Student: What is the target, and what is its site like?

Tutor: It is PhoU from Actinomycetes, an accessory protein of the phosphate-specific transport system. The site is a helical face bearing arginines, histidines and some hydrophobic side chains.

Student: Here is the target sequence: MRTVFRSKLDEFEDQLIRFCETNTRLLERATAALLDADEVAATEVIDGAAELEDLREVSEQHAFELLLLEAPVAGDLRRVVSGIYIVEHFTRMSALAGHIARVARRRHPHTVVPEPVVSLIREMARRDGEMARQLTTLLTDHDADKARTLDDEDDAVDQLHADLMKEISSEDWPHGSVSAVDLALLARYYERFADHTVSIANRIVYLATGERPDCGSLSHLEDGTVLD

And the starting design, an 87-residue minibinder: MSFALAFFIRIIILPKDPDEVIEKLKEIVEEISENGVDGEFIDDLYEVIIILLDKLAEKGPDENFKKYFRELEKLFEELDRIERERE

Co-folded model of the target and the binder:
Amino acid sequence: MRTVFRSKLDEFEDQLIRFCETNTRLLERATAALLDADEVAATEVIDGAAELEDLREVSEQHAFELLLLEAPVAGDLRRVVSGIYIVEHFTRMSALAGHIARVARRRHPHTVVPEPVVSLIREMARRDGEMARQLTTLLTDHDADKARTLDDEDDAVDQLHADLMKEISSEDWPHGSVSAVDLALLARYYERFADHTVSIANRIVYLATGERPDCGSLSHLEDGTVLD
Amino acid sequence: MSFALAFFIRIIILPKDPDEVIEKLKEIVEEISENGVDGEFIDDLYEVIIILLDKLAEKGPDENFKKYFRELEKLFEELDRIERERE
Repeated sequence: MRTVFRSKLDEFEDQLIRFCETNTRLLERATAALLDADEVAATEVIDGAAELEDLREVSEQHAFELLLLEAPVAGDLRRVVSGIYIVEHFTRMSALAGHIARVARRRHPHTVVPEPVVSLIREMARRDGEMARQLTTLLTDHDADKARTLDDEDDAVDQLHADLMKEISSEDWPHGSVSAVDLALLARYYERFADHTVSIANRIVYLATGERPDCGSLSHLEDGTVLD
Repeated sequence: MSFALAFFIRIIILPKDPDEVIEKLKEIVEEISENGVDGEFIDDLYEVIIILLDKLAEKGPDENFKKYFRELEKLFEELDRIERERE
């Protein structure tokens, strides 16, 4: 058994947990900055997203070294490859937290979210945070049954997105077009954040079971046919 | 690849005329609707549209922004539809 390979793989997977924890914190901080019109907090989130991008490059280099130096097979290959995809999803999640923070900073010192829809924004953010916290546990225990349940949580975020879009699209919307656009962007950012948590959960199912998330058009390549 | 796509957006695509960028995005979405594509590429397209919308919102154009926002929202809806059909 290769002790150096195992140590590097463990280190890589510990980085995934740190990415998850950072994303959870960035989302919660971005939401607080948004609701409190806090320009300093918003700037901290934007800077934190940029720092996570630097960590992404280091983690991808780690994964590349694992693939080249050790030629892992079976489950170890699955862990390295899935980790690369998971890092990409976390990078997109932090960018979304940054986008939320930029909306808050753009309107400072004015509050972006008017009172009638504050509860919808809070609930989208709460559900996103809970889904991300579940990922921290799932990255450790690889519980496939629990990972599959995130689809149901994402449906709730999709419904909140639809509810917010309905509210801002109504003829009775009294807060103007700029507010409606800001809220449509925010709704999309929270929805996309949740969607990435589901994508990560699907990778965790793959890690736990070996079942590919989609058996679609690529399945015919296993019979020796190579396509350009 | 998504790092490369984000770089292209910031340096190569977003300085261009938004009408031209939106027309290119429409062509791409139409091709993937017909031919399919993996989920990571669809995620890249969501990110492109988000970055473009965020940039347009920062500059605060009045009537041009409303036009671009509506067109880009249609692309979001089409991507949402494509993702549901893959599932």

How should I read its mutants?

Tutor: Every structure and outcome here is computed, and none is measured. Each mutant of the binder is compared with the template, the best design so far.

Student: What happens with lysine in place of Phe3, glutamine in place of Glu58 and tyrosine in place of Phe76?

Tutor: The mutant comes out far behind in the prediction. In the template, Phe3 in helix 1 has no lasting target contact, Glu58 in helix 3 grazes target Arg106, and Phe76 in helix 4 rests against target Arg188. The mutant cannot be placed reliably, so the cause is unclear.

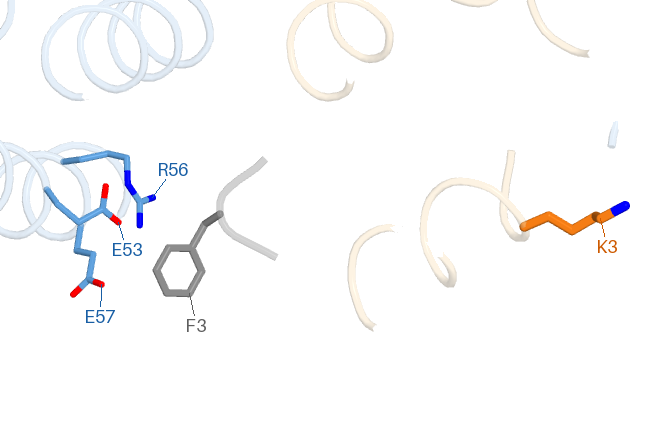
Lysine in place of Phe3, overlaid on the template's pose near target Glu53, Arg56 and Glu57, with the old side chain gray, the new orange and target residues blue. Throughout, dashed lines are the polar contacts of just the one model drawn; the text follows the consensus of the predictions, so the two can differ.

Student: And alanine in place of Asp44, tryptophan in place of Asp54 and glutamine in place of Phe76?

Tutor: These are predicted to diminish binding. The helix 3 aspartates form salt bridges with target Arg92 and Arg106, respectively. Losing those charges may matter, though the mutant's position is too uncertain to tell.

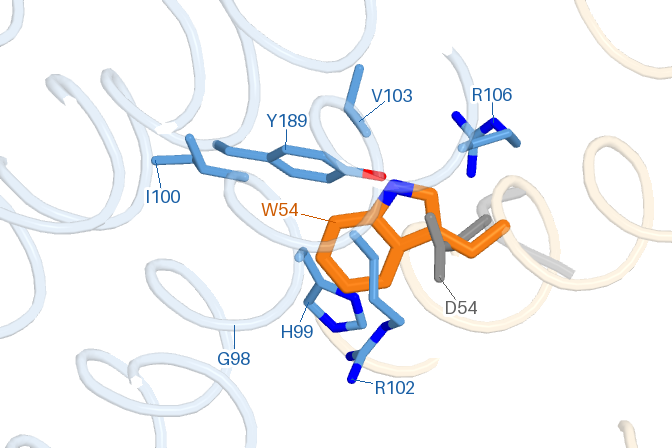
Tryptophan in place of Asp54, overlaid on the template's pose near target His99, Arg102 and Arg106.

Student: What about glutamate in place of both Phe3 and Asp54, with tyrosine in place of Phe69?

Tutor: The calculation strongly disfavors them. Position 54 keeps its charge but lengthens, while Phe69, lying against target Val181 and Ala184 from helix 4, gains a hydroxyl. No dependable arrangement emerges to explain the result.

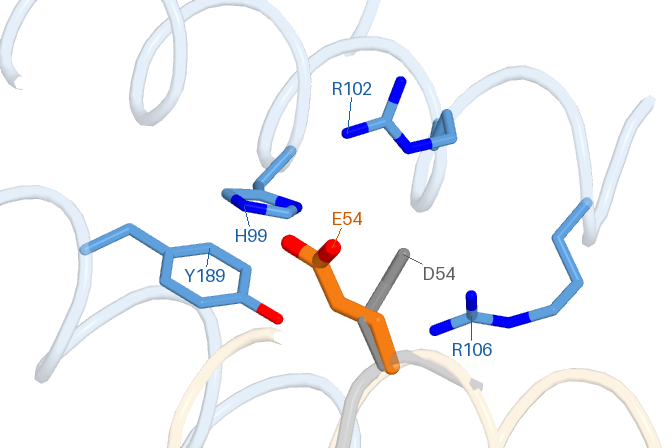
Glutamate in place of Asp54, overlaid on the template's pose near target His99, Arg102 and Arg106.

Student: Suppose tyrosine in place of Phe69 comes with leucine in place of Ala57?

Tutor: That pair underperforms in silico. Ala57 in helix 3 only brushes target Arg106 and Leu185. Leucine might crowd that spot, but the docking is uncertain and either mutation could be responsible.

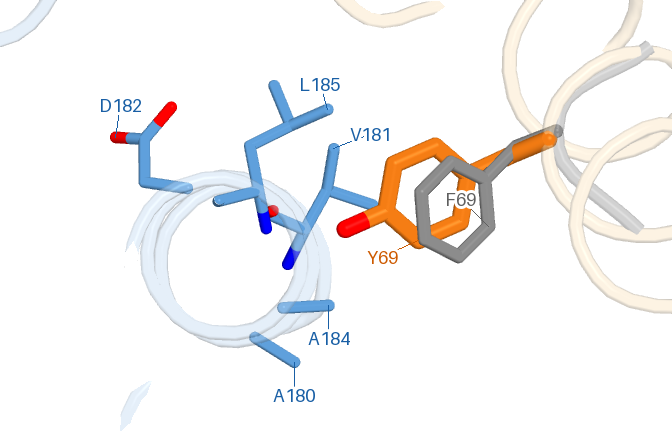
Tyrosine in place of Phe69, overlaid on the template's pose near target Val181, Ala184 and Leu185.

Student: How about arginine in place of Ser2 and glutamate in place of Tyr46?

Tutor: They are predicted to be damaging. Ser2, in a loop, hydrogen-bonds to target Glu88, and Tyr46 in helix 3 leans on target Arg192. Both new charges look complementary, yet the model finds no convincing fit.

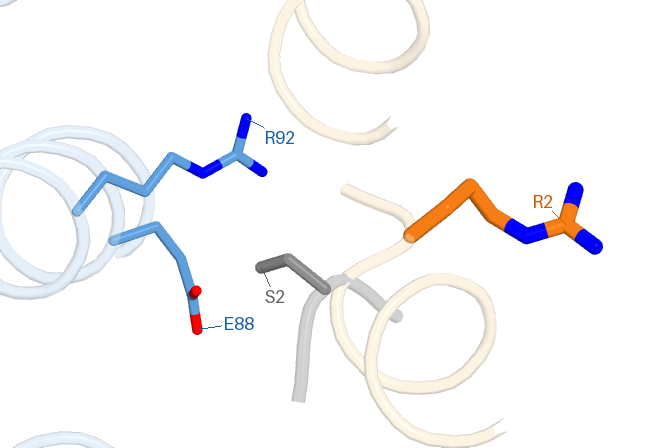
Arginine in place of Ser2, overlaid on the template's pose near target Glu88 and Arg92.

Student: What comes of tyrosine in place of Asp43, phenylalanine in place of Ile50 and valine in place of Leu53?

Tutor: These helix 3 mutations are predicted to boost binding greatly, and all enter the template. Asp43 pairs with target Arg192 but sits near the like-charged target Asp195. Tyr43 instead meets target His89, Arg92 and His196 and hydrogen-bonds to Ser199. Phe50 keeps isoleucine's contacts with target His99, Arg188 and Tyr189, adding Leu96 and Arg192, while Val53 still touches target Leu185. Binder Glu40 also gains a salt bridge to target Arg92, and binder Glu47 a hydrogen bond to target His99. Broader aromatic packing and less repulsion plausibly help, but the credit cannot be divided.

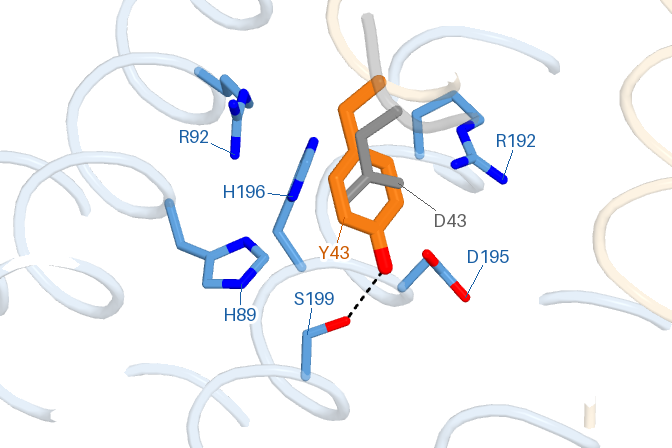
Tyrosine in place of Asp43, with target His89, Arg92, Asp195, His196 and Ser199.

Student: Next, glutamate in place of Ala4 and leucine in place of Lys66?

Tutor: This mutant comes out ahead in the prediction and becomes the template. Position 4 makes no persistent contact either way. In helix 4, Lys66 hydrogen-bonds to target Ser177, whereas leucine nestles against Ser177 and Val181. That nonpolar contact may explain the gain, though it is not isolated.

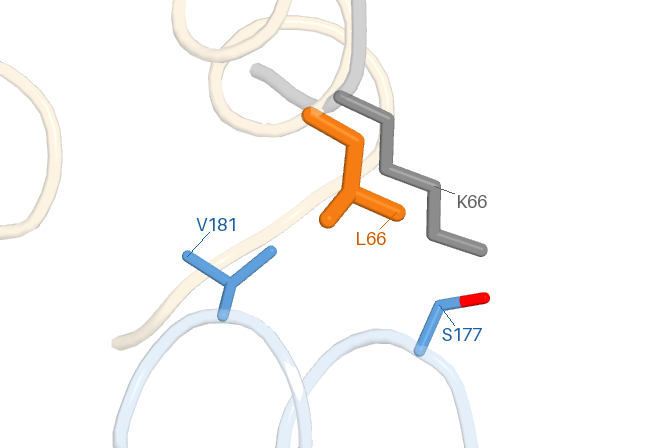
Leucine in place of Lys66, with target Ser177 and Val181.

Student: And tyrosine in place of Asp38, tryptophan in place of Val53 and methionine in place of Asp80?

Tutor: The set underperforms badly in silico. Asp38 is a loop residue without a regular target partner. Tryptophan may be too bulky beside target Leu185, and methionine cannot keep the salt bridge from helix 4 to target Arg188. With the placement unresolved, both remain guesses.

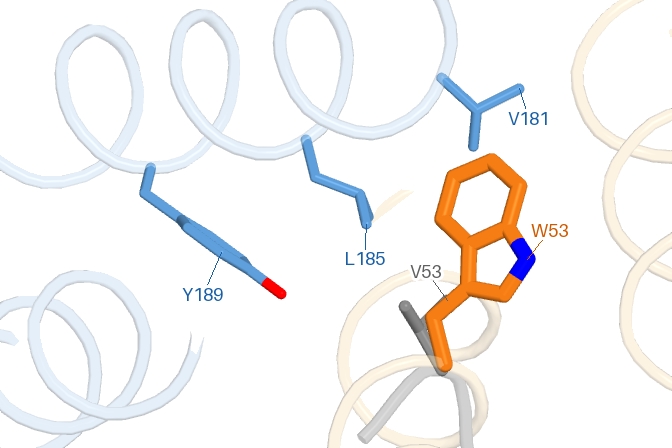
Tryptophan in place of Val53, with target Val181, Leu185 and Tyr189.

Student: What of asparagine in place of Glu40 and isoleucine in place of Glu83?

Tutor: They are disfavored by the calculation. Glu40 in helix 3 touches target Tyr85 and forms a salt bridge with Arg92, while asparagine offers just a hydrogen bond to Arg92. In helix 4, Ile83 hardly reaches target Arg192, the glutamate's partner. The binder shifts, and the lost charge pairing probably outweighs any relief of repulsion from target Asp195.

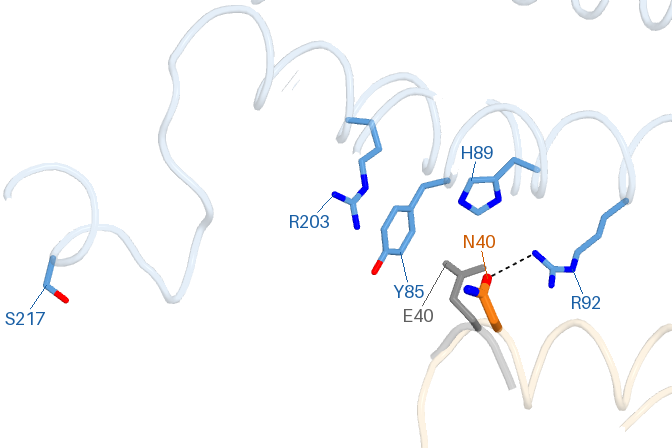
Asparagine in place of Glu40, with target Tyr85, Arg92 and Arg203.

Student: What about leucine in place of Gly39, with tyrosine in place of Phe69?

Tutor: The pair is predicted to be tolerated, with no real change, so the template stays. Position 39 in helix 3 remains out of steady contact. Tyr69 keeps target Val181 and Leu185 but loses Ala184, so this patch seems able to accept a hydroxyl.

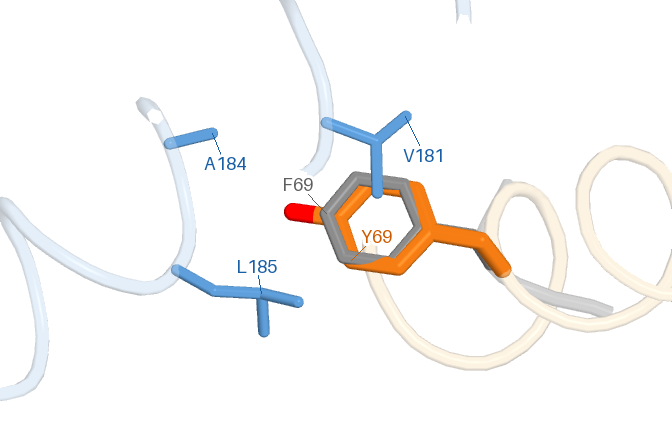
Tyrosine in place of Phe69, with target Val181, Ala184 and Leu185.

Student: And glutamate in place of Tyr46, with leucine in place of Asp80?

Tutor: A large drop in binding is predicted. Glu46 trades ring packing for a salt bridge with target Arg192. Leu80 also touches that arginine but gives up the bridge to target Arg188, which binder Glu77 takes over. Binder Asp54 loses a bridge to target Arg102. The new charge pairs apparently do not compensate.

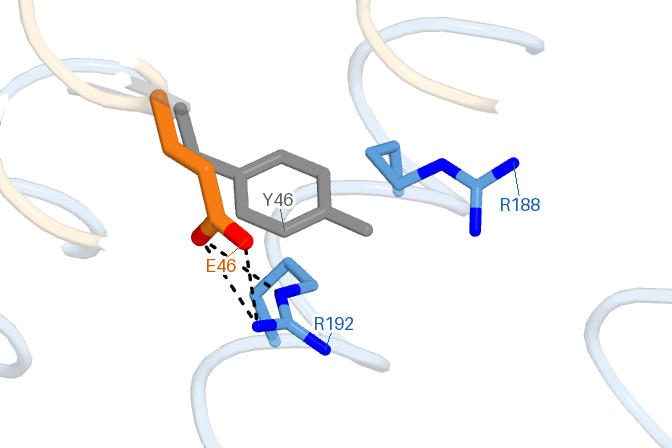
Glutamate in place of Tyr46, with target Arg188 and Arg192.

Student: How do leucine in place of Val53 and arginine in place of Lys55 fare?

Tutor: They come out far behind in the prediction. Leucine touches target Leu185 as valine does, and position 55 has no stable contact before or after. Binder Glu73 gains a bridge to target Arg188, while binder Asp54 loses its bridge to target Arg102. These contacts hardly explain so large a loss.

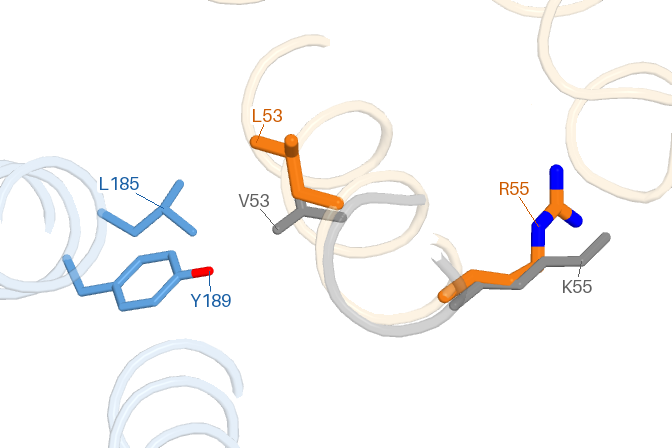
Leucine in place of Val53 and arginine in place of Lys55, with target Leu185 and Tyr189.

Student: Take arginine in place of Glu40, glutamate in place of Tyr46 and aspartate in place of Phe50.

Tutor: The calculation heavily disfavors this mutant. Arg40 leaves target Tyr85 and Arg92 for Glu88. Both new acids pair with target Arg192, but Asp50 retains only target His99 from the ring's packing. The binder moves, and its Asp44 separates from target Arg92. Charge seems a poor substitute for aromatic surface here.

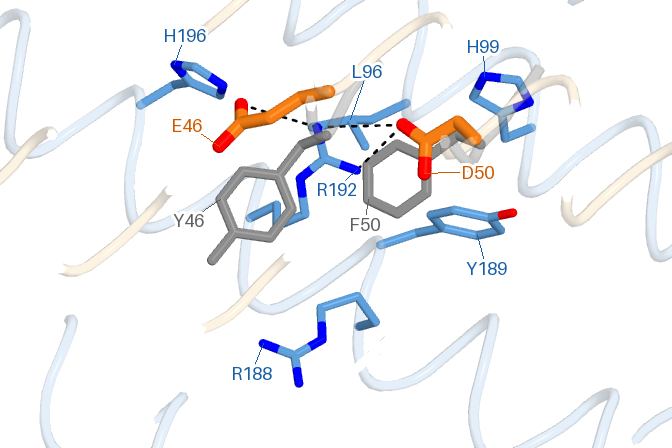
Aspartate in place of Phe50 and glutamate in place of Tyr46, with target Leu96, His99, Tyr189 and Arg192.

Student: What about aspartate in place of Glu47 and arginine in place of Phe69?

Tutor: They are predicted to be very damaging. A shorter acid in helix 3 might miss the hydrogen bond to target His99, and arginine brings charge to the nonpolar patch around target Val181. No trustworthy complex is available to check either idea.

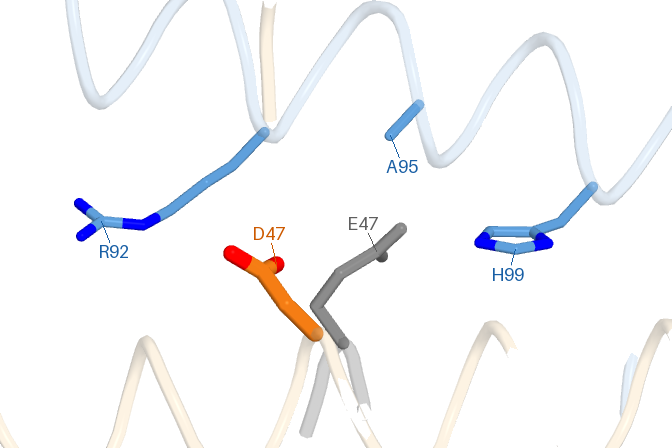
Aspartate in place of Glu47, overlaid on the template's pose near target Arg92, Ala95 and His99.

Student: And tyrosine in place of Phe50 alone?

Tutor: It underperforms in silico. The ring still meets target Leu96, His99, Arg188 and Tyr189, but loses Arg192. The added hydroxyl presumably fits poorly in this partly hydrophobic space.

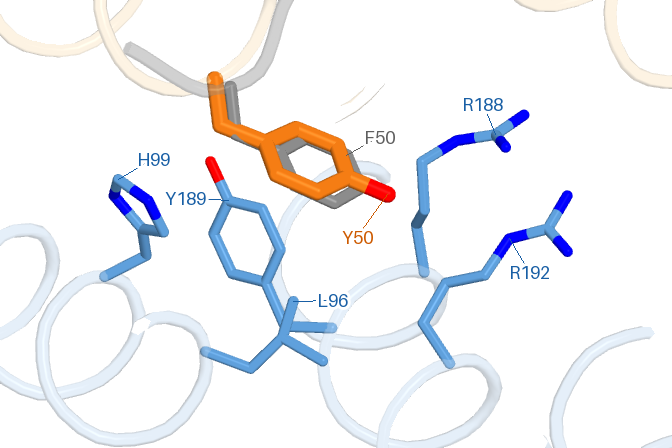
Tyrosine in place of Phe50, with target Leu96, His99, Arg188, Tyr189 and Arg192.

Student: What follows from arginine in place of Tyr43, valine in place of Phe50 and asparagine in place of Asp54?

Tutor: Binding is predicted to diminish sharply, and the mutant's placement is doubtful. It lacks both broadly packed rings and the charge that pairs with target Arg102 and Arg106, while Arg43 would approach target Arg92. Any of these could contribute.

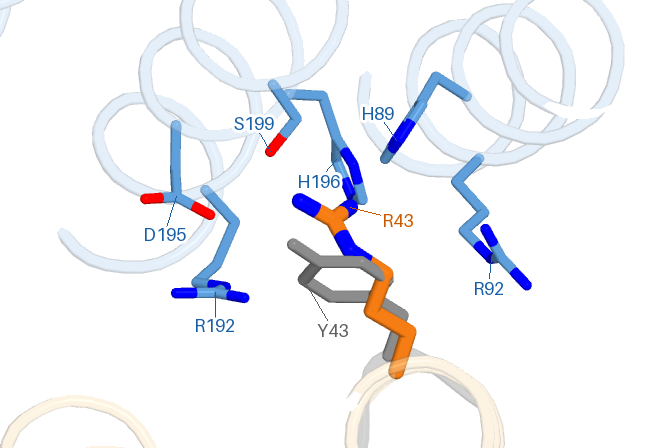
Arginine in place of Tyr43, overlaid on the template's pose near target His89, Arg92 and His196.

Student: And just lysine in place of Phe50?

Tutor: That is strongly disfavored by the calculation, which settles on no clear binding mode. A flexible cation probably cannot replace the ring against target Leu96 and Tyr189, and target Arg188 and Arg192 would likely repel it.

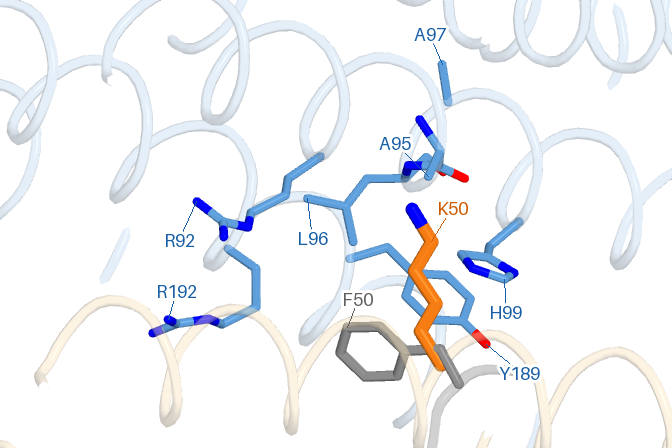
Lysine in place of Phe50, overlaid on the template's pose near target Leu96, His99, Tyr189 and Arg192.

Student: What about leucine in place of Phe65?

Tutor: It outperforms the template in silico and is kept. Either side chain touches target Val181 from helix 4. Binder Asp62 now forms a salt bridge with target Arg107 and contacts target Val178, which binder Pro61 releases. The smaller residue may let this end of the helix settle differently.

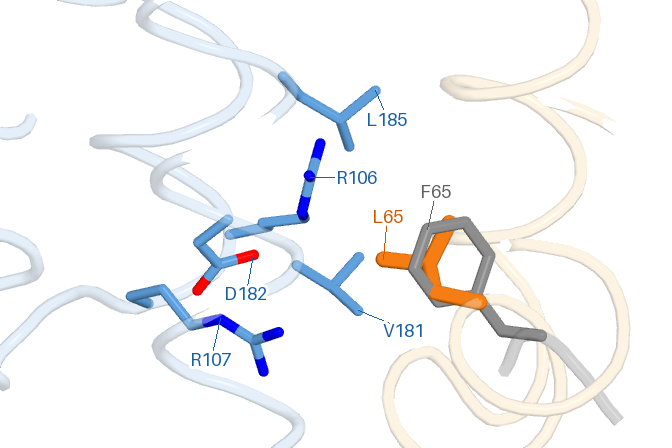
Leucine in place of Phe65, with target Arg107, Val181 and Leu185.

Student: Which design is best overall?

Tutor: That one, carrying Glu4, Tyr43, Phe50, Val53, Leu65 and Leu66. It comes out far ahead of the start in the prediction, with a confidently modelled interface: MSFELAFFIRIIILPKDPDEVIEKLKEIVEEISENGVDGEFIYDLYEVIFILVDKLAEKGPDENLLKYFRELEKLFEELDRIERERE

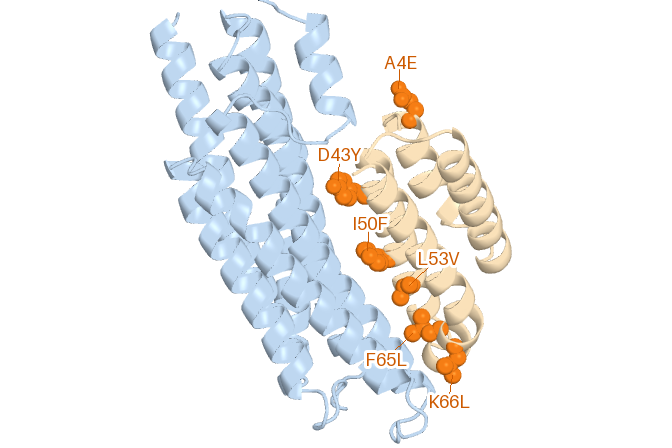
The final complex, with the target pale blue, the binder pale orange and side chains that differ from the start as orange spheres.

Student: So what does this target want from a binder?

Tutor: The predictions favor aromatic packing on helix 3: Phe50 among target Leu96, His99 and Tyr189, Tyr43 by target His89 and His196, and Tyr46 against target Arg192. Phe50 has the most direct support. They also favor hydrophobic side chains around target Val181 and Leu185, supplied by binder Val53, Leu65, Leu66 and Phe69, with tyrosine apparently acceptable at 69.

Acids complete the modelled interface: binder Glu40 and Asp44 face target Arg92, while binder Glu47, Asp54, Asp62, Asp80 and Glu83 face target His99, Arg102, Arg107, Arg188 and Arg192, respectively.

The calculations argue against a hydroxyl or charge at binder position 50. More tentatively, since those mutations come in groups, they discourage enlarging Val53, removing the interface acids, or trading a well-packed ring for a salt bridge.